User: What is the target, and where does the binder sit?

Expert: The target is a flavin reductase from Actinomycetes. The site is a patch of strands and adjoining loops, met by a helical minibinder of 89 residues. Every structure here, and every gain, loss or tie, is a computational estimate rather than a measurement.

User: The target sequence is: MRRVMGHFASGVTIVTALASEGPVGFTCQSFSSLSLDPPLVVFAPARSSRSWPRLRELGRFCVNVLAEEQTELSDGFASSGVDKFAGVSWRPSRLGQPVLADVVAWVDCELWAEYDGGDHTVVTARVLDLGADEGRRPLLFHRGAYRLLESPQG

The starting binder is: SFTEIADKLEKSFEKVEKEFYAVNKKKAKKINKAYKKKLKKLKGKSKKLTKKAKKKNKKAMIALAKIYRALYRLYEKFEKAVEKLRKLD

Predicted complex (target, then binder):
Amino acid sequence: MRRVMGHFASGVTIVTALASEGPVGFTCQSFSSLSLDPPLVVFAPARSSRSWPRLRELGRFCVNVLAEEQTELSDGFASSGVDKFAGVSWRPSRLGQPVLADVVAWVDCELWAEYDGGDHTVVTARVLDLGADEGRRPLLFHRGAYRLLESPQG
Amino acid sequence: SFTEIADKLEKSFEKVEKEFYAVNKKKAKKINKAYKKKLKKLKGKSKKLTKKAKKKNKKAMIALAKIYRALYRLYEKFEKAVEKLRKLD
């Protein structure tokens, strides 16, 4: 299943929020837009995720669309049992969510609904605010590896 | 930014002060007074924490993010309070 489905290229995101003890977050590849009116996005965290229950409880979070240089950041937020924000630069959004430095885009969200998705859940969220850096290229994931948008010359 | 939401809230105070008559004007002024006081407090905290956050103080950045969140919640609560007043005839 993973080998075949990996042919569908995706971006890479990190979903972040501010808990009482500090910032929290996790890497997510299942992000997409869903609706324009109301403005909704969708992503699917694993039920085994230790991070998602914390973000669910907070009810508001930011989706950070990663830039091509941010593979180590992606790997760091995909791991468990470490301080993911050690050495990580971020600023608060106007809603107070962590926005990671140098990302392509960021989307401040409010939890809309959560549905059964087998070993995952399907999370929909309302867009409250967003922004992009038009000068940055995205980090891509394809066939189990990070890829860059720019192809060989020609 | 913090400033954008704070400015929106201050402009809304001015609009609300002019919007209502008679008994509802007194209620609107009371709401404005309470929220103006809360906004002033958040602005003061934001200034102090912004200075500390620029020195790469990790705890100050977390506290600043909480102040940004508090401002956005204040804006939401103010809008709800005014909307309730608009529904009274």

How do they meet?

Expert: Mostly through the binder's second helix, where Met61, Ile62, Ala65 and Tyr68 cover the area around target Trp90 and Pro92. Binder Glu76 forms a salt bridge with target Arg60, and Glu4, on the first helix, forms one with target Arg94. This design is the first parent, and any candidate predicted to beat the parent replaces it.

User: Take K58R/R69H, on the second helix. Lys58 has no stable contact, while Arg69 hydrogen-bonds to the backbone of target Leu18. Should this candidate bind worse than the parent?

Expert: Yes, it is predicted to be far worse, and no reliable pose emerges. Histidine may be too short to reach that backbone, but the two changes cannot be judged separately. Both are dropped.

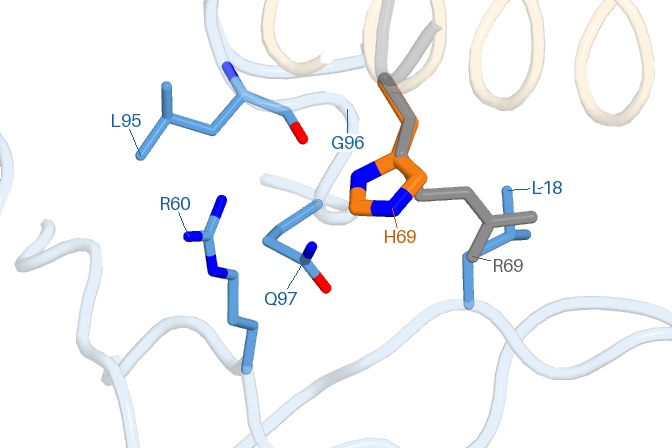
R69H is shown with the old side chain in gray, the new one in orange, and target Leu18, Arg60, Leu95, Gly96 and Gln97 in blue. The close-ups each come from a single predicted structure, whose polar contacts are dashed; a bond that most other predictions lack is treated as absent in the text.

User: K54Q replaces a second-helix lysine with no lasting hold on the target. Is that a gain or a loss?

Expert: A predicted gain, so this becomes the parent. Gln54 makes no lasting contact either, which leaves the improvement unexplained.

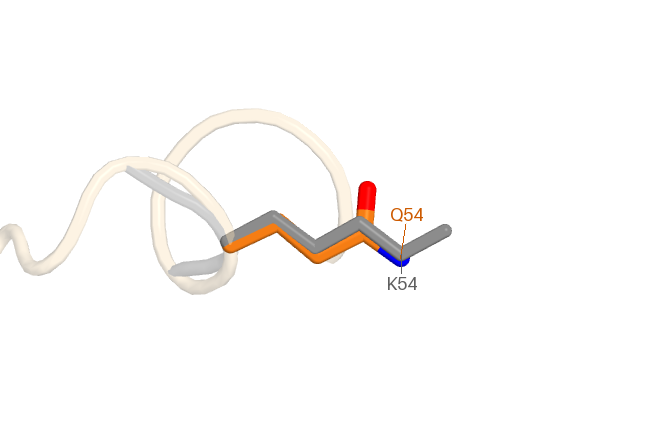
K54Q is shown with no target residue near enough to draw.

User: Binder Tyr68 rests against target Pro92. Does Y68N bind more tightly than the parent?

Expert: No, far less tightly in the prediction, and it is discarded. The candidate cannot be placed on the target with confidence, suggesting that this parent depends on the aromatic ring covering the proline.

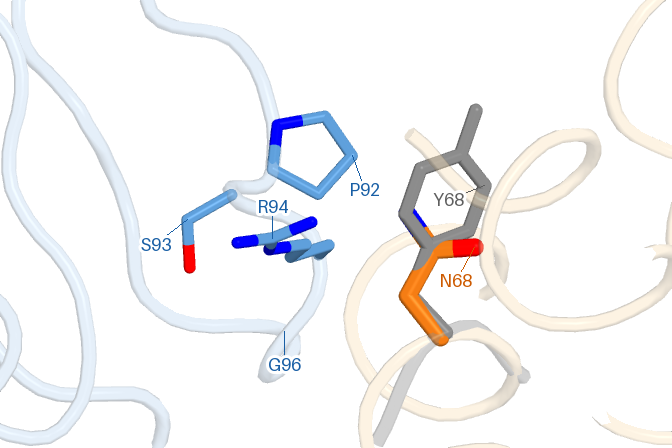
Y68N is laid onto the parent's pose, beside target Pro92, Ser93, Arg94 and Gly96.

User: In N57H/Y72F, both on the second helix, Asn57 has no regular partner and Tyr72 lies against target Leu95. Should binding be worse?

Expert: No, it is expected to be better, and both changes carry forward. His57 only grazes target Val88 and Trp90, while Phe72 sits against target Arg94 and Leu95. The first helix also engages differently: binder Glu17 takes over the Arg94 salt bridge from Glu4, and binder Asn32 and Tyr35 hydrogen-bond to the backbones of target Trp90 and Gly87, respectively. Removing the hydroxyl may suit the nonpolar surface by Leu95, though this pair alone cannot assign the credit.

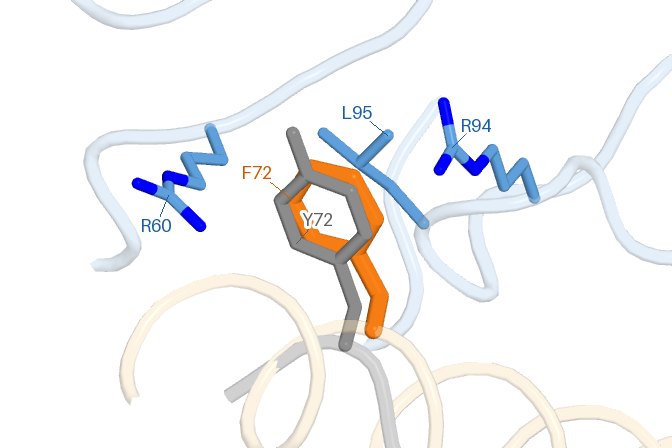
Y72F is shown with target Arg60, Arg94 and Leu95.

User: F72I replaces that ring lying against target Arg94 and Leu95. Gain or loss?

Expert: A large predicted loss, so Phe72 stays. Isoleucine touches the same two residues, but binder Ala65 loses target Trp90, binder Tyr68 loses target Pro92, and binder Lys25 approaches the similarly charged target Arg91. A branched side chain probably seats the helix differently from a flat ring.

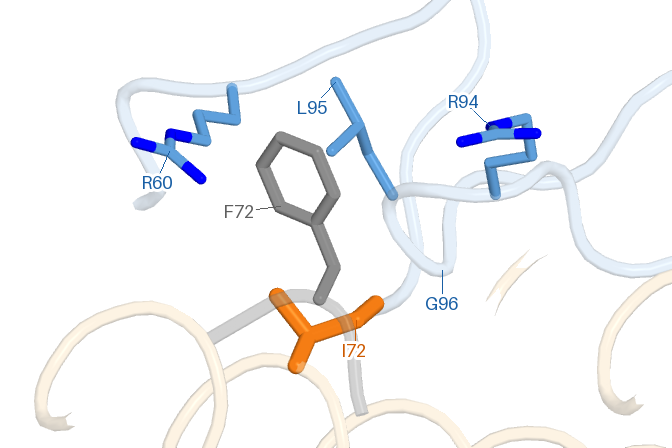
F72I is shown with target Arg60, Arg94, Leu95 and Gly96.

User: One helical turn along, binder Tyr75 leans on target Arg94. Does Y75S bind more tightly?

Expert: No, it is computed to bind less tightly, and the parent stands. Ser75 has no consistent contact, presumably because it is too short to lie along the arginine.

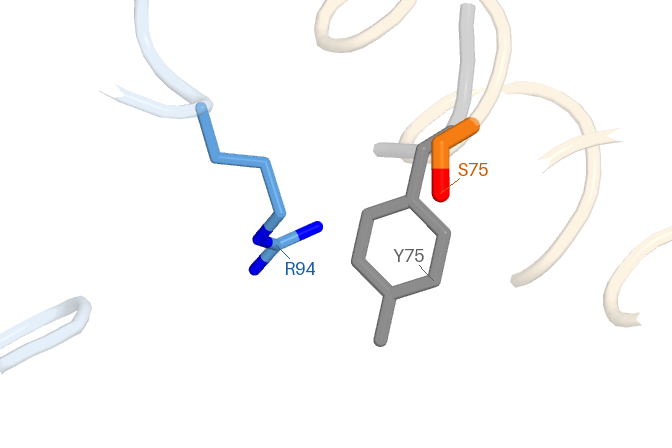
Y75S is shown with target Arg94.

User: Binder Ala65 is tucked against target Trp90 and Gly96. Should A65Y bind worse than the parent?

Expert: Yes, far worse by prediction, with no dependable pose. The helix seems to pass so close to the target here that a methyl group fits and a tyrosine ring does not. Alanine is kept.

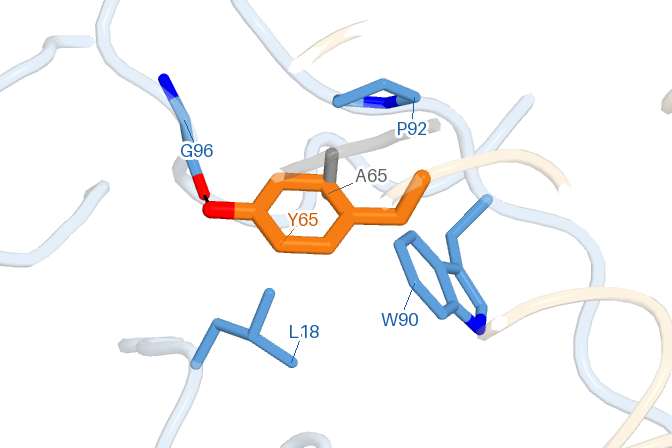
A65Y is shown with target Leu18, Trp90, Pro92 and Gly96.

User: On the first helix, Tyr35 touches target Gly87 and hydrogen-bonds to its backbone. Is Y35H a gain or a loss?

Expert: Seemingly neither, as predicted binding is about the same. His35 has no stable contact, and binder Met61 loses target Arg91, so those interactions appear dispensable in this parent. With no gain, Tyr35 remains.

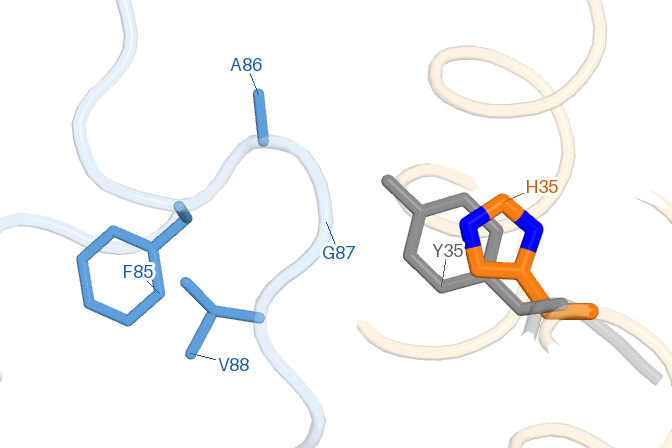
Y35H is shown with target Phe85, Ala86, Gly87 and Val88.

User: F72Y restores the hydroxyl to the binder ring that meets target Arg94 and Leu95. Does it bind more tightly?

Expert: No, much less tightly as modelled, so it is set aside. The binder adopts a different pose, with Tyr72 hydrogen-bonding to target Arg91 and resting on target Ser93 and Arg94. The hydroxyl's need for a polar partner may favor a poorer arrangement. This reversal isolates position 72 and supports a preference for phenylalanine, at least alongside binder His57.

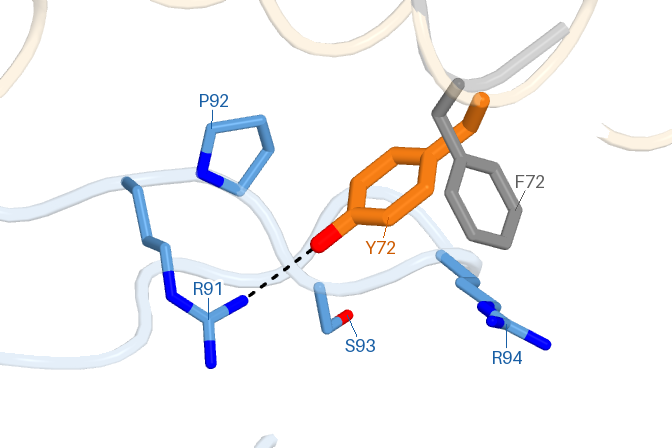
F72Y is shown with the parent laid onto the candidate's pose, beside target Arg91, Pro92, Ser93 and Arg94.

User: L64K/E76I alters two second-helix residues: Leu64 touches target Pro92, and Glu76 pairs with target Arg60. Should it bind worse?

Expert: Yes, the prediction is far worse, and neither change is kept. Lys64 still reaches Pro92, but Ile76 holds nothing, and binder Met61 and Ala65 lose target Arg91 and Trp90, respectively. The cause could be the missing salt bridge, the new charge beside a nonpolar proline, or both.

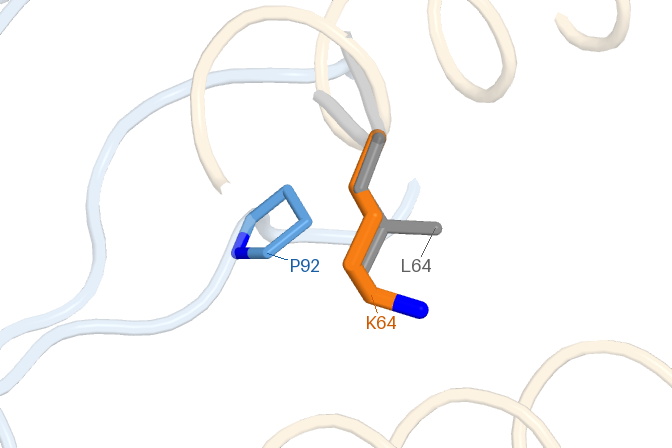
L64K is shown with target Pro92.

User: Thr50, earlier in the second helix, has no persistent target contact. Is T50R a gain or a loss?

Expert: A computed gain, making this the new parent. Arg50 has no persistent contact either. Elsewhere, binder Gln54 gains a hydrogen bond to target Asp83, binder Ala65 trades target Trp90 for Pro92, and binder Ile62 leaves target Pro23. The benefit is probably indirect, perhaps a small shift in how the helix sits.

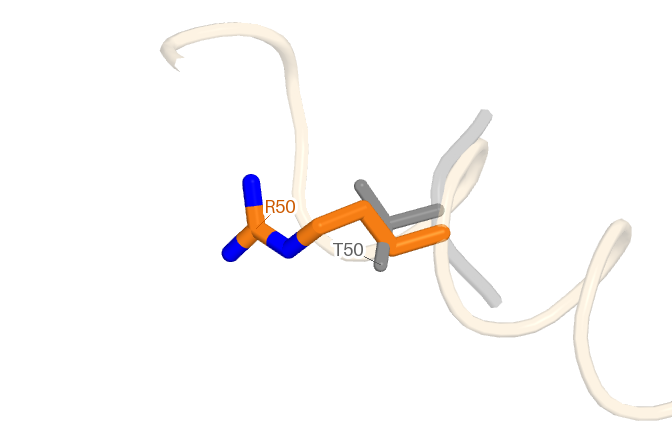
T50R is shown with no target residue close enough to appear.

User: Binder Lys58 now hydrogen-bonds to the backbone of target Glu21 and touches target Pro23. Does K58F bind more tightly?

Expert: No, about as tightly by prediction, so lysine stays. Phe58 nestles among target Gly22, Pro23 and Phe85, and binder Gln54 gains a bond to the Phe85 backbone, but binder Arg69 lets go of target Leu18. The new contacts plausibly just offset the lost ones.

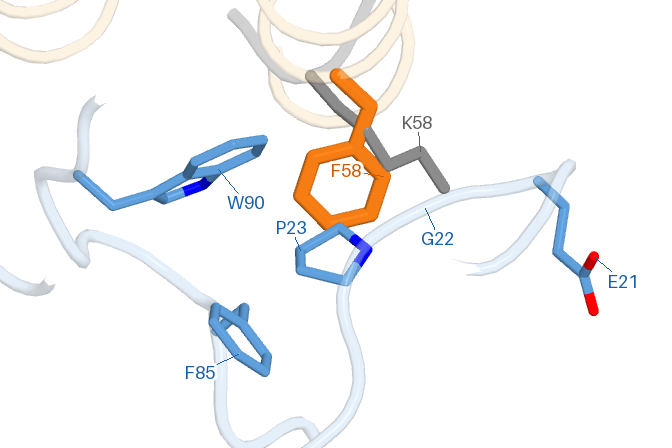
K58F is shown with target Glu21, Gly22, Pro23, Phe85 and Trp90.

User: On the first helix, Asn32 sits against target Ser89 and hydrogen-bonds to the backbone of target Trp90. Should N32S bind worse?

Expert: Yes, it is expected to be far worse, and Asn32 is retained. Ser32 keeps neither contact, binder Tyr35 comes off target Gly87, and binder Tyr21 loses its hydrogen bond to target Arg94. Asparagine's amide likely reaches a strand backbone that serine cannot, helping to anchor the first helix.

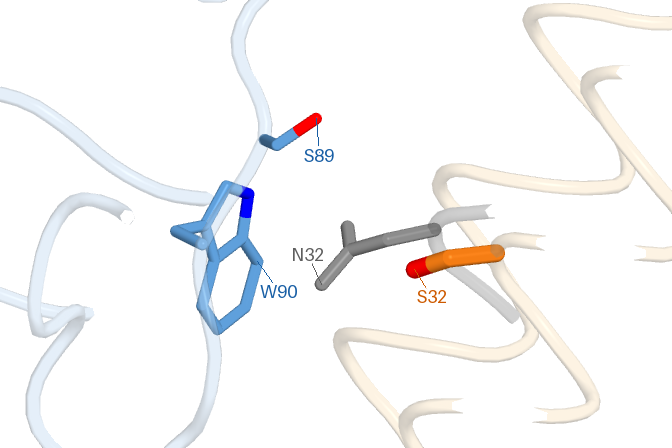
N32S is shown with target Ser89 and Trp90.

User: In the current parent, Tyr68 spans target Pro92, Ser93 and Arg94. Is Y68N a gain or a loss here?

Expert: The prediction is a wash, and Tyr68 stays. Asn68 hydrogen-bonds to the backbones of target Pro92 and Ser93, while binder Arg69 gains bonds to those of target Leu95 and Gly96. The same change is very costly in the earlier parent. Perhaps the surrounding interface now holds the helix well enough for polar bonds to stand in for the ring.

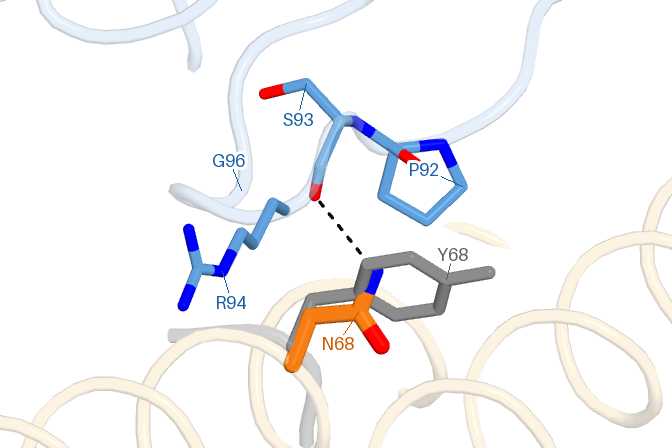
Y68N is shown with target Pro92, Ser93, Arg94 and Gly96.

User: Y75K puts lysine where binder Tyr75 lies along target Arg94. Does it bind more tightly?

Expert: No, modelled binding is about equal, so the parent is unchanged. Lys75 brings a positive charge near Arg94, and the salt bridges from binder Glu17 and Glu76 disappear, as does binder Phe72's contact with Arg94. New bonds from binder Arg69 to the backbones of target Leu95 and Gly96 may compensate, which could be why lysine is tolerated where serine is not.

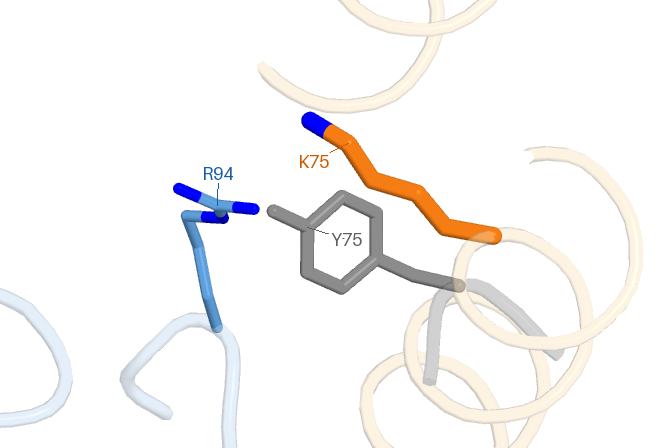
Y75K is shown with target Arg94.

User: Which design comes out best overall?

Expert: The one carrying T50R/K54Q/N57H/Y72F, which is predicted to bind far better than the start and has a confidently modelled interface. Its sequence is: SFTEIADKLEKSFEKVEKEFYAVNKKKAKKINKAYKKKLKKLKGKSKKLRKKAQKKHKKAMIALAKIYRALFRLYEKFEKAVEKLRKLD

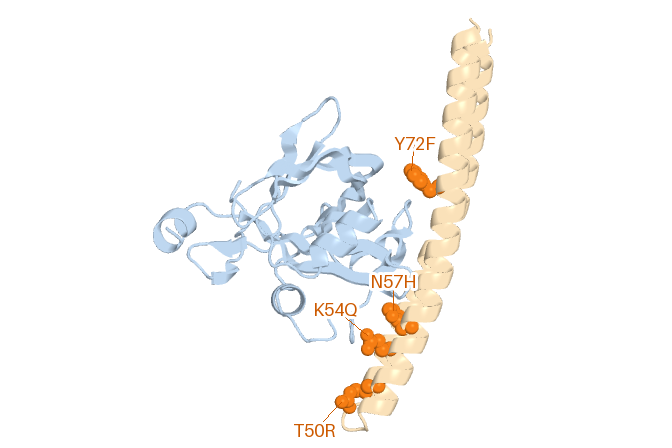
The final complex is shown with the target in pale blue, the binder in pale orange, and side chains that differ from the start as orange spheres.

User: What does this target want from a binder?

Expert: The predictions favor two helices gripping the target stretch from Gly87 to Gly96. On the binder's second helix, they favor a plain aromatic ring at 72 against target Arg94 and Leu95, and a small side chain at 65. On the first, they favor an amide at 32 that reaches the backbone of target Trp90, with binder Glu17 and Tyr21 also engaging target Arg94. Binder Leu64, Arg69 and Glu76 supply nonpolar contact, a backbone hydrogen bond and a salt bridge, and look worth keeping, though the evidence comes from paired changes. Binder Arg50 and Gln54 each help, for less certain reasons.

There is more predicted freedom at binder positions 35 and 58, at 75 for lysine, and at 68 for asparagine in the final design's setting. The changes to avoid are bulk at 65, isoleucine or tyrosine at 72, and shortening 32 or 75 to serine.